Editing a minibinder against a BD-FAE-like domain-containing protein from Bacillota

The starting design is this 94-residue minibinder: GLTLKEIAERVEDRKLERYELVDTGFAIPLVIHDEETDTLYFLMGSYPDGEDAEPSAPTGFFLAIVTDGEIEIEELTQAEAIALHKKHARHDTL

Its target is the BD-FAE-like protein: MPEINVKTFKSNPSLSGMAKLVPDVVFSKVSGVELKMQIIVPWVNEQTYETNTKKWPLIVFLQGSAWTFPDVYYQLPQLATIARKGYVVATITHRNFMEGHPAPAFLQDAKTAIRFLRKNAEEYHIDPERVCFWGTSSGGNTALLVALTGDDPKYKTDEYREFSDSVSVAVDCFGPTNLVGLFEKVKDTLDPALINGLVGGNVTKHMDLLKEISPLLILENNRNYPPILLVHGDADAVVPYSESENMYNALIENGYDAELIRVENASHEGSFWSCELIDEIMDFIKRKL

Folding the sequences together gives this model.
Amino acid sequence: MPEINVKTFKSNPSLSGMAKLVPDVVFSKVSGVELKMQIIVPWVNEQTYETNTKKWPLIVFLQGSAWTFPDVYYQLPQLATIARKGYVVATITHRNFMEGHPAPAFLQDAKTAIRFLRKNAEEYHIDPERVCFWGTSSGGNTALLVALTGDDPKYKTDEYREFSDSVSVAVDCFGPTNLVGLFEKVKDTLDPALINGLVGGNVTKHMDLLKEISPLLILENNRNYPPILLVHGDADAVVPYSESENMYNALIENGYDAELIRVENASHEGSFWSCELIDEIMDFIKRKL
Amino acid sequence: GLTLKEIAERVEDRKLERYELVDTGFAIPLVIHDEETDTLYFLMGSYPDGEDAEPSAPTGFFLAIVTDGEIEIEELTQAEAIALHKKHARHDTL
Repeated sequence: MPEINVKTFKSNPSLSGMAKLVPDVVFSKVSGVELKMQIIVPWVNEQTYETNTKKWPLIVFLQGSAWTFPDVYYQLPQLATIARKGYVVATITHRNFMEGHPAPAFLQDAKTAIRFLRKNAEEYHIDPERVCFWGTSSGGNTALLVALTGDDPKYKTDEYREFSDSVSVAVDCFGPTNLVGLFEKVKDTLDPALINGLVGGNVTKHMDLLKEISPLLILENNRNYPPILLVHGDADAVVPYSESENMYNALIENGYDAELIRVENASHEGSFWSCELIDEIMDFIKRKL
Repeated sequence: GLTLKEIAERVEDRKLERYELVDTGFAIPLVIHDEETDTLYFLMGSYPDGEDAEPSAPTGFFLAIVTDGEIEIEELTQAEAIALHKKHARHDTL
């Protein structure tokens, strides 16, 4: 008789380790503009009630875009690997100053996304008490602002107002933290031009708004900030490493729970990323949620 | 790609008018460098400049084209400016 060469595997009735994409979810219709997110949900076997009632922690992810048009697509492969570890992951966008919505619109919209996801937590299998905000570059700046201004009525727009926009954990990857200081270093060059757009006019006439969106400058003692992870390449030519180092030092000096990861020889994006770094960031998130 | 400092130095070496780049209140997240022709493109916006101006939408959009010590400025519509930005914006430069 020929040799039987049949391998046997057990079935995966819980769909453990799997995830699915829920694309193009409208979370805001502010100012006549539809804002959409992509949501990756750990796969639930709807035929078993045990997996159908499961809730996972939420990660809201904001891609850097210089506060313009956050892409919600190119990081989906990496975000899917995160979701497969037992997280609901939502990658979001916001209104922008090129379309006539200067600061603080980007922060308002990030908070609206959090409230939307809390409102719809049952539909997406979200544990609304365990929420992380994770952003890169301008999205890292936003992650810190969200952490420092949770439930501040100043930024709460009309949508989903009955839900909290506070977070349990924030992750900032190479975000600027002191836009006033960055402006002062480059005010006699073309570099201030980006900042004018962000504040909706000549920045020298809008310095209060620039301070308002600088996490380092709004940081207060005796507050209840969530744990914060800062991650930054020490060779970053776009946003200096000192932006994260200074923010980390200020957080620690005020007794807050913060950690800093220095990525050796890394610049902005690109080779900054590795599976090992993502695992380290996820370890922080898991420990603090 | 070039850092913002390196770009600014090239623009200053070409003696660009300060008013055209700074005093128009332009807001450009995007600088494009065509390495084949050594041409820099600056996507710019303008803003109200009154003493009591509130933060606002841009009142206009412009493309500054810098080649070999010369600058040309072309007007763009908002739609053209956004399309140009989306075409050339990279996640590793933002």

The binder's first helix rests on target L190, while its strands and a loop lie along target N196 to L209. Its second helix covers target T68, F69 and M98, and its tail reaches target A66, Y74 and S137. Every structure and outcome here is a computational prediction, not a measurement.

Round 1. G25→I + F26→P, in the first strand. G25 has no stable contact, and the F26 backbone hydrogen-bonds to target N196. By the model, the variant is more likely to bind, and it becomes the current lead. I25 lies against target N196 and N202, P26 makes only faint contact, and binder D49 gains a hydrogen bond to target N202. The added side chain at 25 may help, though neither edit is tested alone.

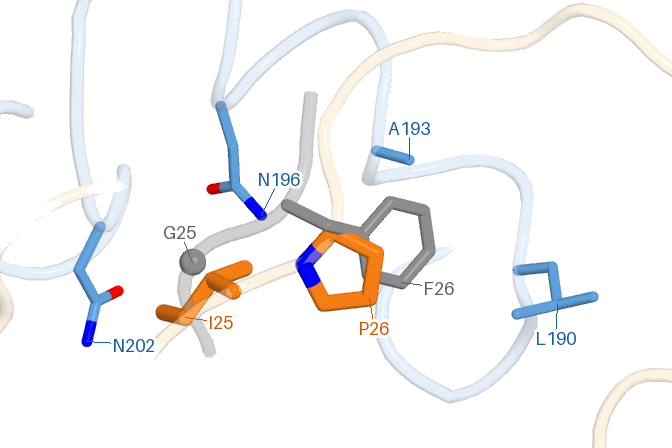
G25→I + F26→P near target L190, A193, N196 and N202, with old side chains gray, new ones orange and target residues blue. The close-ups each come from a single predicted structure, whose polar contacts are dashed; some don't hold up in repeat predictions, and the text doesn't count them.

Round 2. E51→I + E54→Q + A81→S. The two loop glutamates skim target G200, K205 and H206, and A81, in the second helix, grazes target M98. The result is far inferior by the score and is dropped. The model cannot place it confidently. Removing two negative charges near target K205 is one possible cause.

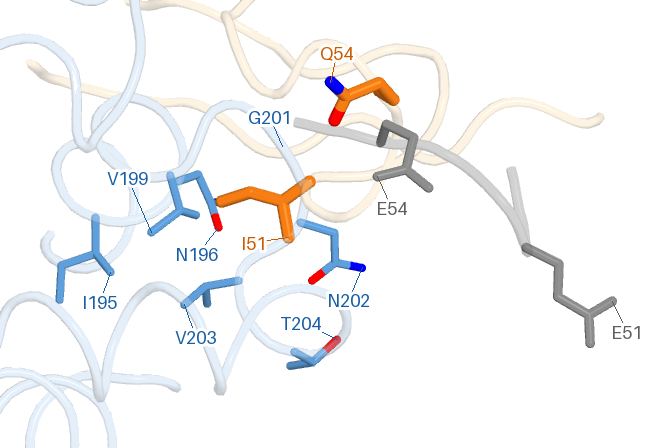
E51→I + E54→Q laid onto the earlier pose, near target N196, G201 and N202.

Round 3. L4→K + P58→V. First-helix L4 brushes target L190, and loop residue P58 brushes target F97, M98 and G100. The model rates this less likely to bind, so the current lead stays. K4 forms a salt bridge with target D191, but binder D49 loses target N202 and K205, which may outweigh the gain.

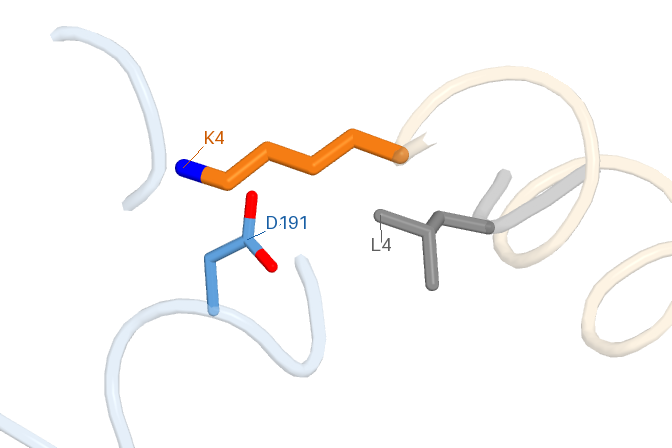
L4→K beside target D191, with the old binder laid onto the new pose.

Round 4. K15→R + T67→K, in the first helix and fourth strand. Neither old residue touches the target consistently. This pair is superior by the score and is carried forward. The new side chains also lack lasting contacts, and binder H85 loses its hydrogen bond to target T68, so the contacts don't explain the gain.

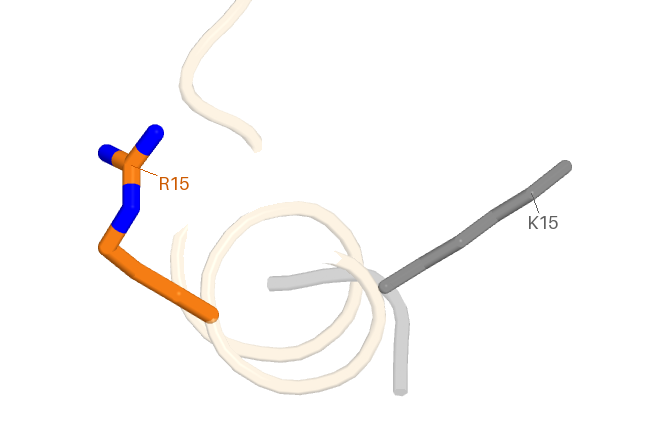
K15→R, with the old binder laid onto the new pose and no target residue nearby.

Round 5. L4→W + D92→A. L4 now sits against target L190, and D92, in the tail, grazes target E269. Binding is less likely by the model, and both edits are discarded. W4 only skims target L190, A92 has no stable partner, and binder Q78 loses its hydrogen bond to the target M98 backbone. Tryptophan may fit this hydrophobic spot less neatly than leucine.

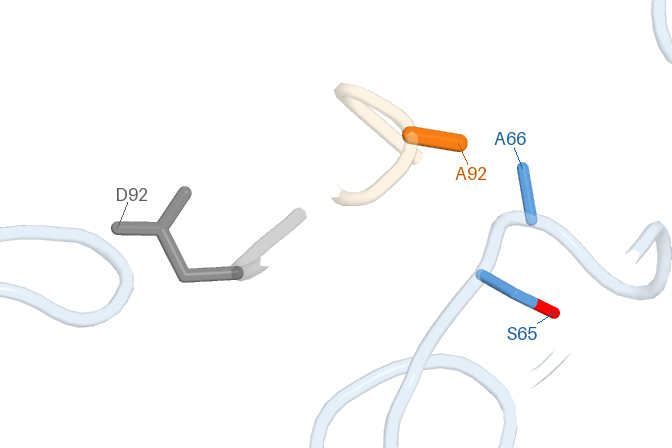
D92→A near target S65 and A66, with the old binder laid onto the new pose.

Round 6. H85→Y + T93→V + L94→W. Second-helix H85 covers target T68, F69 and M98. In the tail, T93 brushes target S137 and H268, while L94 rests on target A66 and hydrogen-bonds through its backbone to target S137 and S138. Superior by the score, this becomes the current lead. Y85 keeps the packing and adds a hydrogen bond to target T68, whereas V93 and W94 merely graze target H268 and E269. Since the tail loses contacts, tyrosine is the plausible contributor, but it is not isolated.

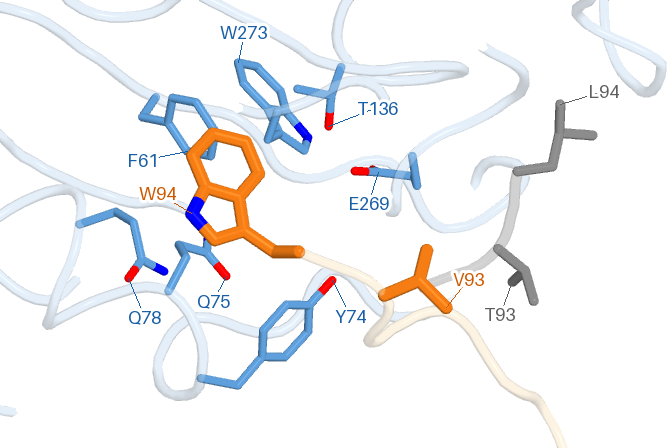
T93→V + L94→W near target Y74, E269 and W273, with the old binder laid onto the new pose.

Round 7. F61→L + H91→T. Fourth-strand F61 leans on target M98, and tail residue H91 hydrogen-bonds to the target S65 backbone. The model finds this far less likely to bind, and it is set aside. L61 loses contact, T91 shifts to target Y74, and binder K5 lets go of target K187 to T189. The smaller side chains probably cannot reach as the rings do.

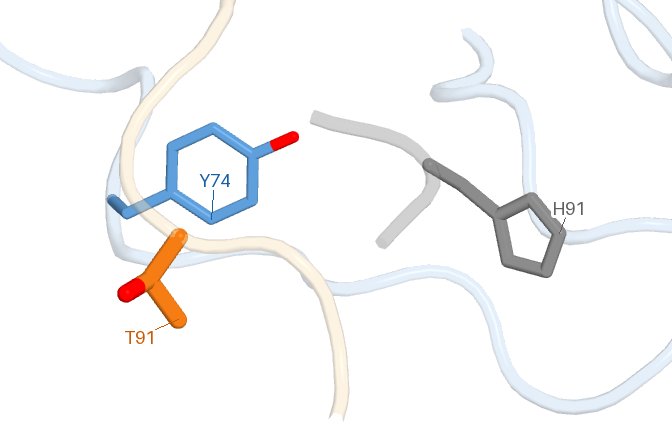
H91→T beside target Y74, with the old binder laid onto the new pose.

Round 8. K5→Y + P29→K + A57→N. First-helix K5 hydrogen-bonds to the target K187 backbone and lies along target D188 and T189. Loop residues P29 and A57 meet target M98 and G100, respectively. By the score this is far inferior, leaving the current lead in place. All three positions keep their packing, but Y5 lacks the hydrogen bond. That loss, or a looser loop without proline, could be responsible.

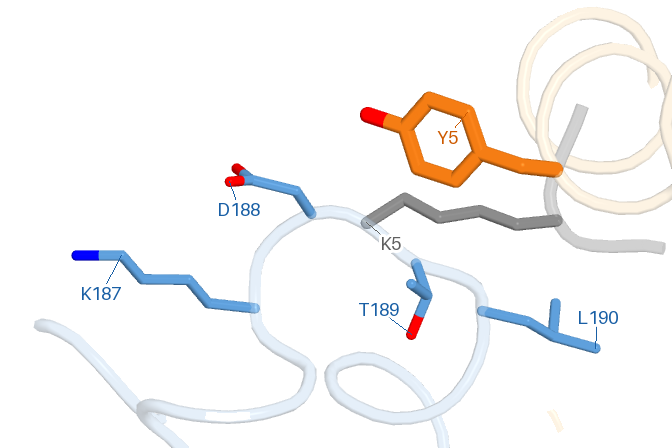
K5→Y beside target K187, D188, T189 and L190.

Round 9. K5→E + A27→G. K5 holds the same target loop, and first-strand A27 rests on target N196. The variant is less likely to bind, by the model, and is not kept. Both new residues make only glancing contact, and binder L4 leaves target L190. Glutamate cannot donate lysine's hydrogen bond and may be repelled by target D188, while glycine gives up a packing methyl.

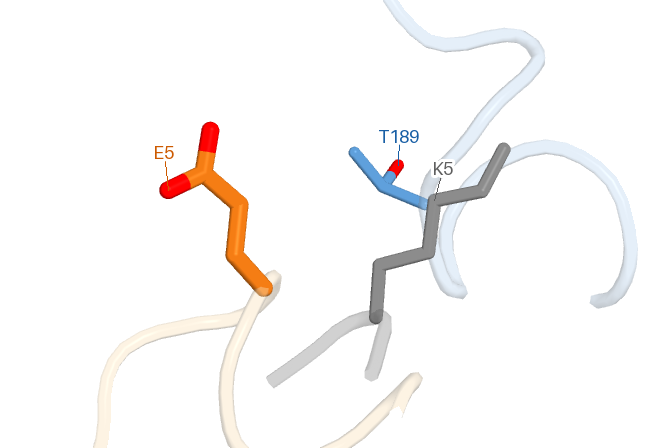
K5→E beside target T189, with the old binder laid onto the new pose.

Round 10. Y85→S + V93→M. Y85 spans target T68, F69 and M98, and V93 skims target H268. This pair proves far inferior by the score and is dropped. S85 retains only target M98, while M93 settles on target E269. Serine is probably too small to cover the patch that histidine and tyrosine both reach.

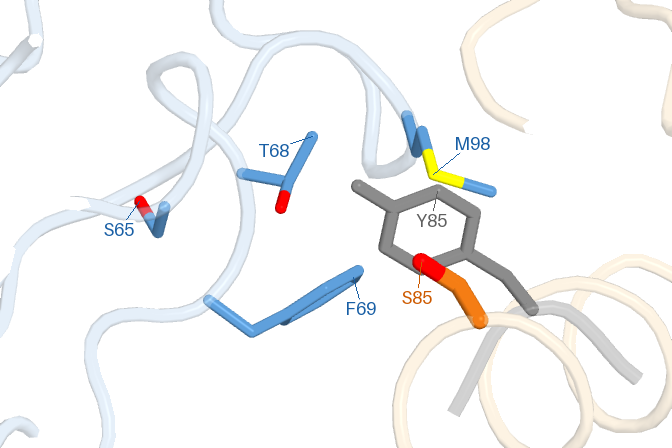
Y85→S among target S65, T68, F69 and M98.

Round 11. P55→T + P58→S. Loop residue P55 nestles against target H206 and L209, and P58 lightly touches the target M98 area. The model makes binding far less likely, so neither edit stays. T55 loses that packing, S58 has no lasting contact, and binder S56 loses its backbone hydrogen bond with target G200. The rigid prolines may hold this loop in shape.

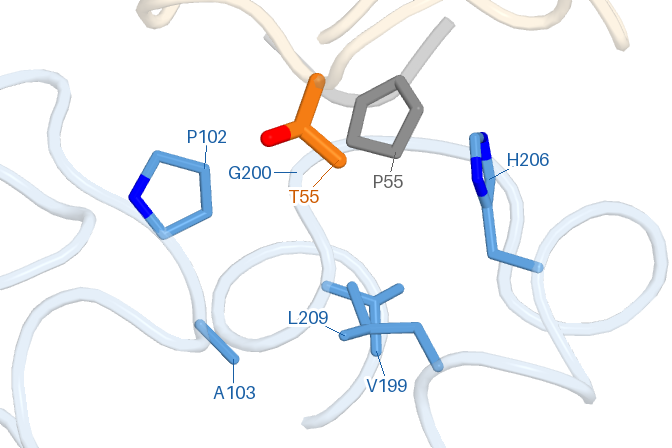
P55→T near target P102, G200, H206 and L209.

Round 12. D49→N + E54→D. Loop residue D49 hydrogen-bonds to target N202 and forms a salt bridge with target K205, while E54 brushes target G200 and H206. The outcome is inferior by the score, and the current lead stands. N49 hydrogen-bonds to both partners, and D54 still grazes target H206. The salt bridge is gone, suggesting that the charge matters.

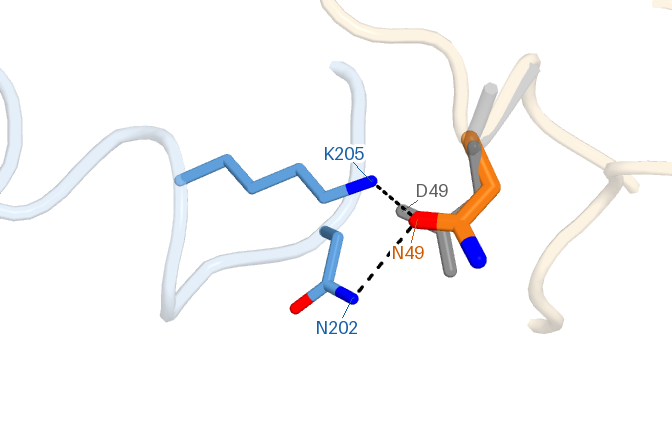
D49→N beside target N202 and K205.

Round 13. Q78→Y + H91→N. Second-helix Q78 skims target M98 and E99, and H91 holds target S65. Less likely to bind by the model, this variant is discarded. Y78 hardly reaches target M98, and N91 trades target S65 for a backbone hydrogen bond to target Y74. As with threonine, leaving target S65 may be the cost.

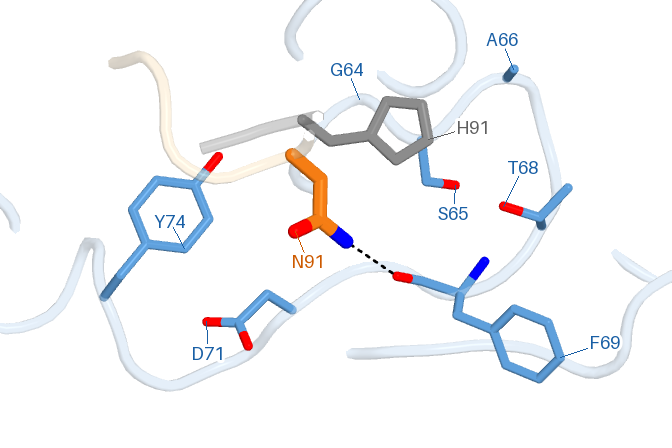
H91→N near target S65, A66 and Y74.

Round 14. D49→E + E54→M + K86→F. D49 engages target N202 and K205, E54 grazes target G200 and H206, and second-helix K86 lies on target F69. The design is far inferior by the score and is dropped. No reliable pose emerges, so contacts cannot explain it. Round 2 also removes the charge at 54, but likewise alongside other edits.

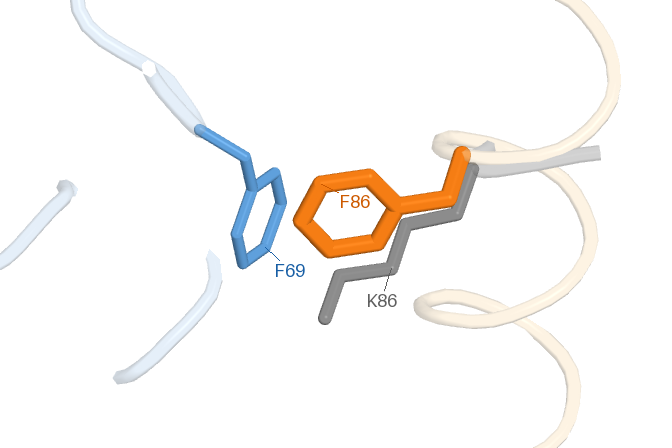
K86→F laid onto the earlier pose, beside target F69.

Round 15. Q78→N + D92→N. Q78 brushes target M98 and E99, and D92 now rests on target Y74. By the model this is far less likely to bind, and it is not kept. N78 loses contact, N92 only skims target Y74 and E269, and binder L4 and K5 lose contacts too. The loosening may matter, but why such mild edits cause it is unclear.

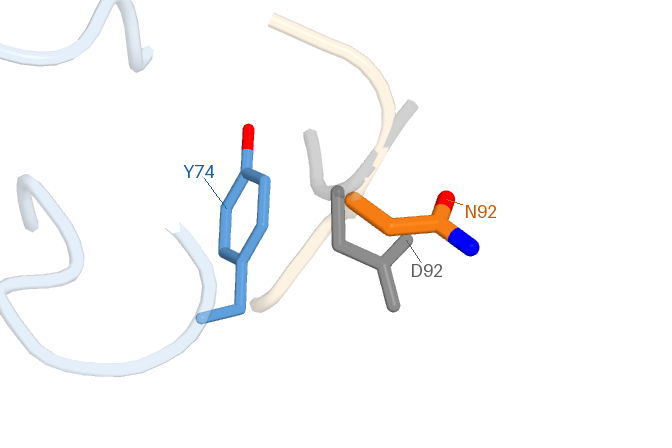
D92→N beside target Y74.

Round 16. P26→E + V31→I + A53→Y. The P26 backbone hydrogen-bonds to target N196, second-strand V31 grazes target L190, and loop residue A53 grazes target H206. The variant is inferior by the score, so the current lead remains. E26 keeps the bond, I31 gains packing against target L190, and Y53 stays peripheral. These contacts don't account for the decline.

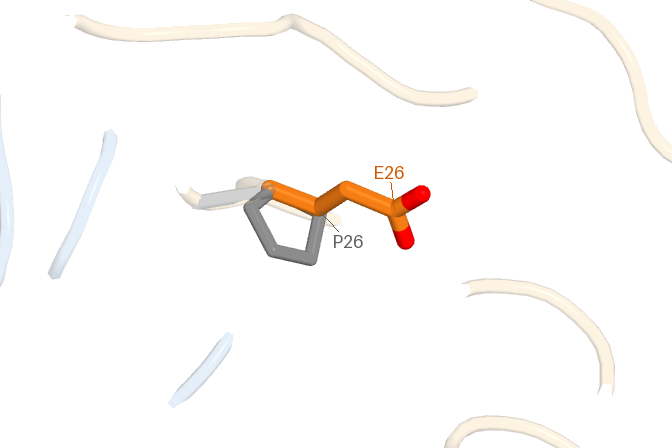
P26→E, with no target residue close enough to draw.

The best design comes from round 6 and carries K15→R + G25→I + F26→P + T67→K + H85→Y + T93→V + L94→W. By the model it is far more likely to bind than the start, and its interface is confidently predicted.

Its sequence: GLTLKEIAERVEDRRLERYELVDTIPAIPLVIHDEETDTLYFLMGSYPDGEDAEPSAPTGFFLAIVKDGEIEIEELTQAEAIALYKKHARHDVW

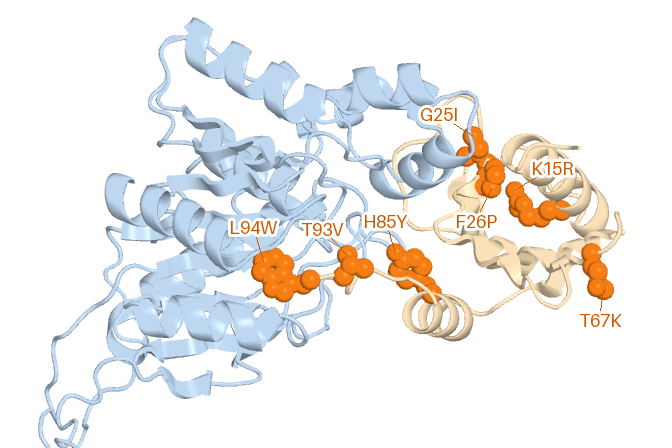
The final complex, with the target pale blue, the binder pale orange and side chains that differ from the start as orange spheres.

Because the edits come in groups, what this target wants at each position is an inference. The predictions favor aromatic rings at binder 61 and 85, over the patch formed by target T68, F69 and M98, and a histidine at 91 reaching target S65. On the first helix they favor leucine at 4 against target L190 and lysine at 5 donating a hydrogen bond to the target K187 backbone. Along target N196 to L209, they favor aliphatic packing from binder I25 and A27, an aspartate at 49 for target N202 and K205, and a proline at 55 against target H206 and L209.

They disfavor shrinking those rings, neutralizing the loop's acidic residues, replacing its prolines, or putting an acid at binder 5. New contacts elsewhere generally fail to make up for losing these.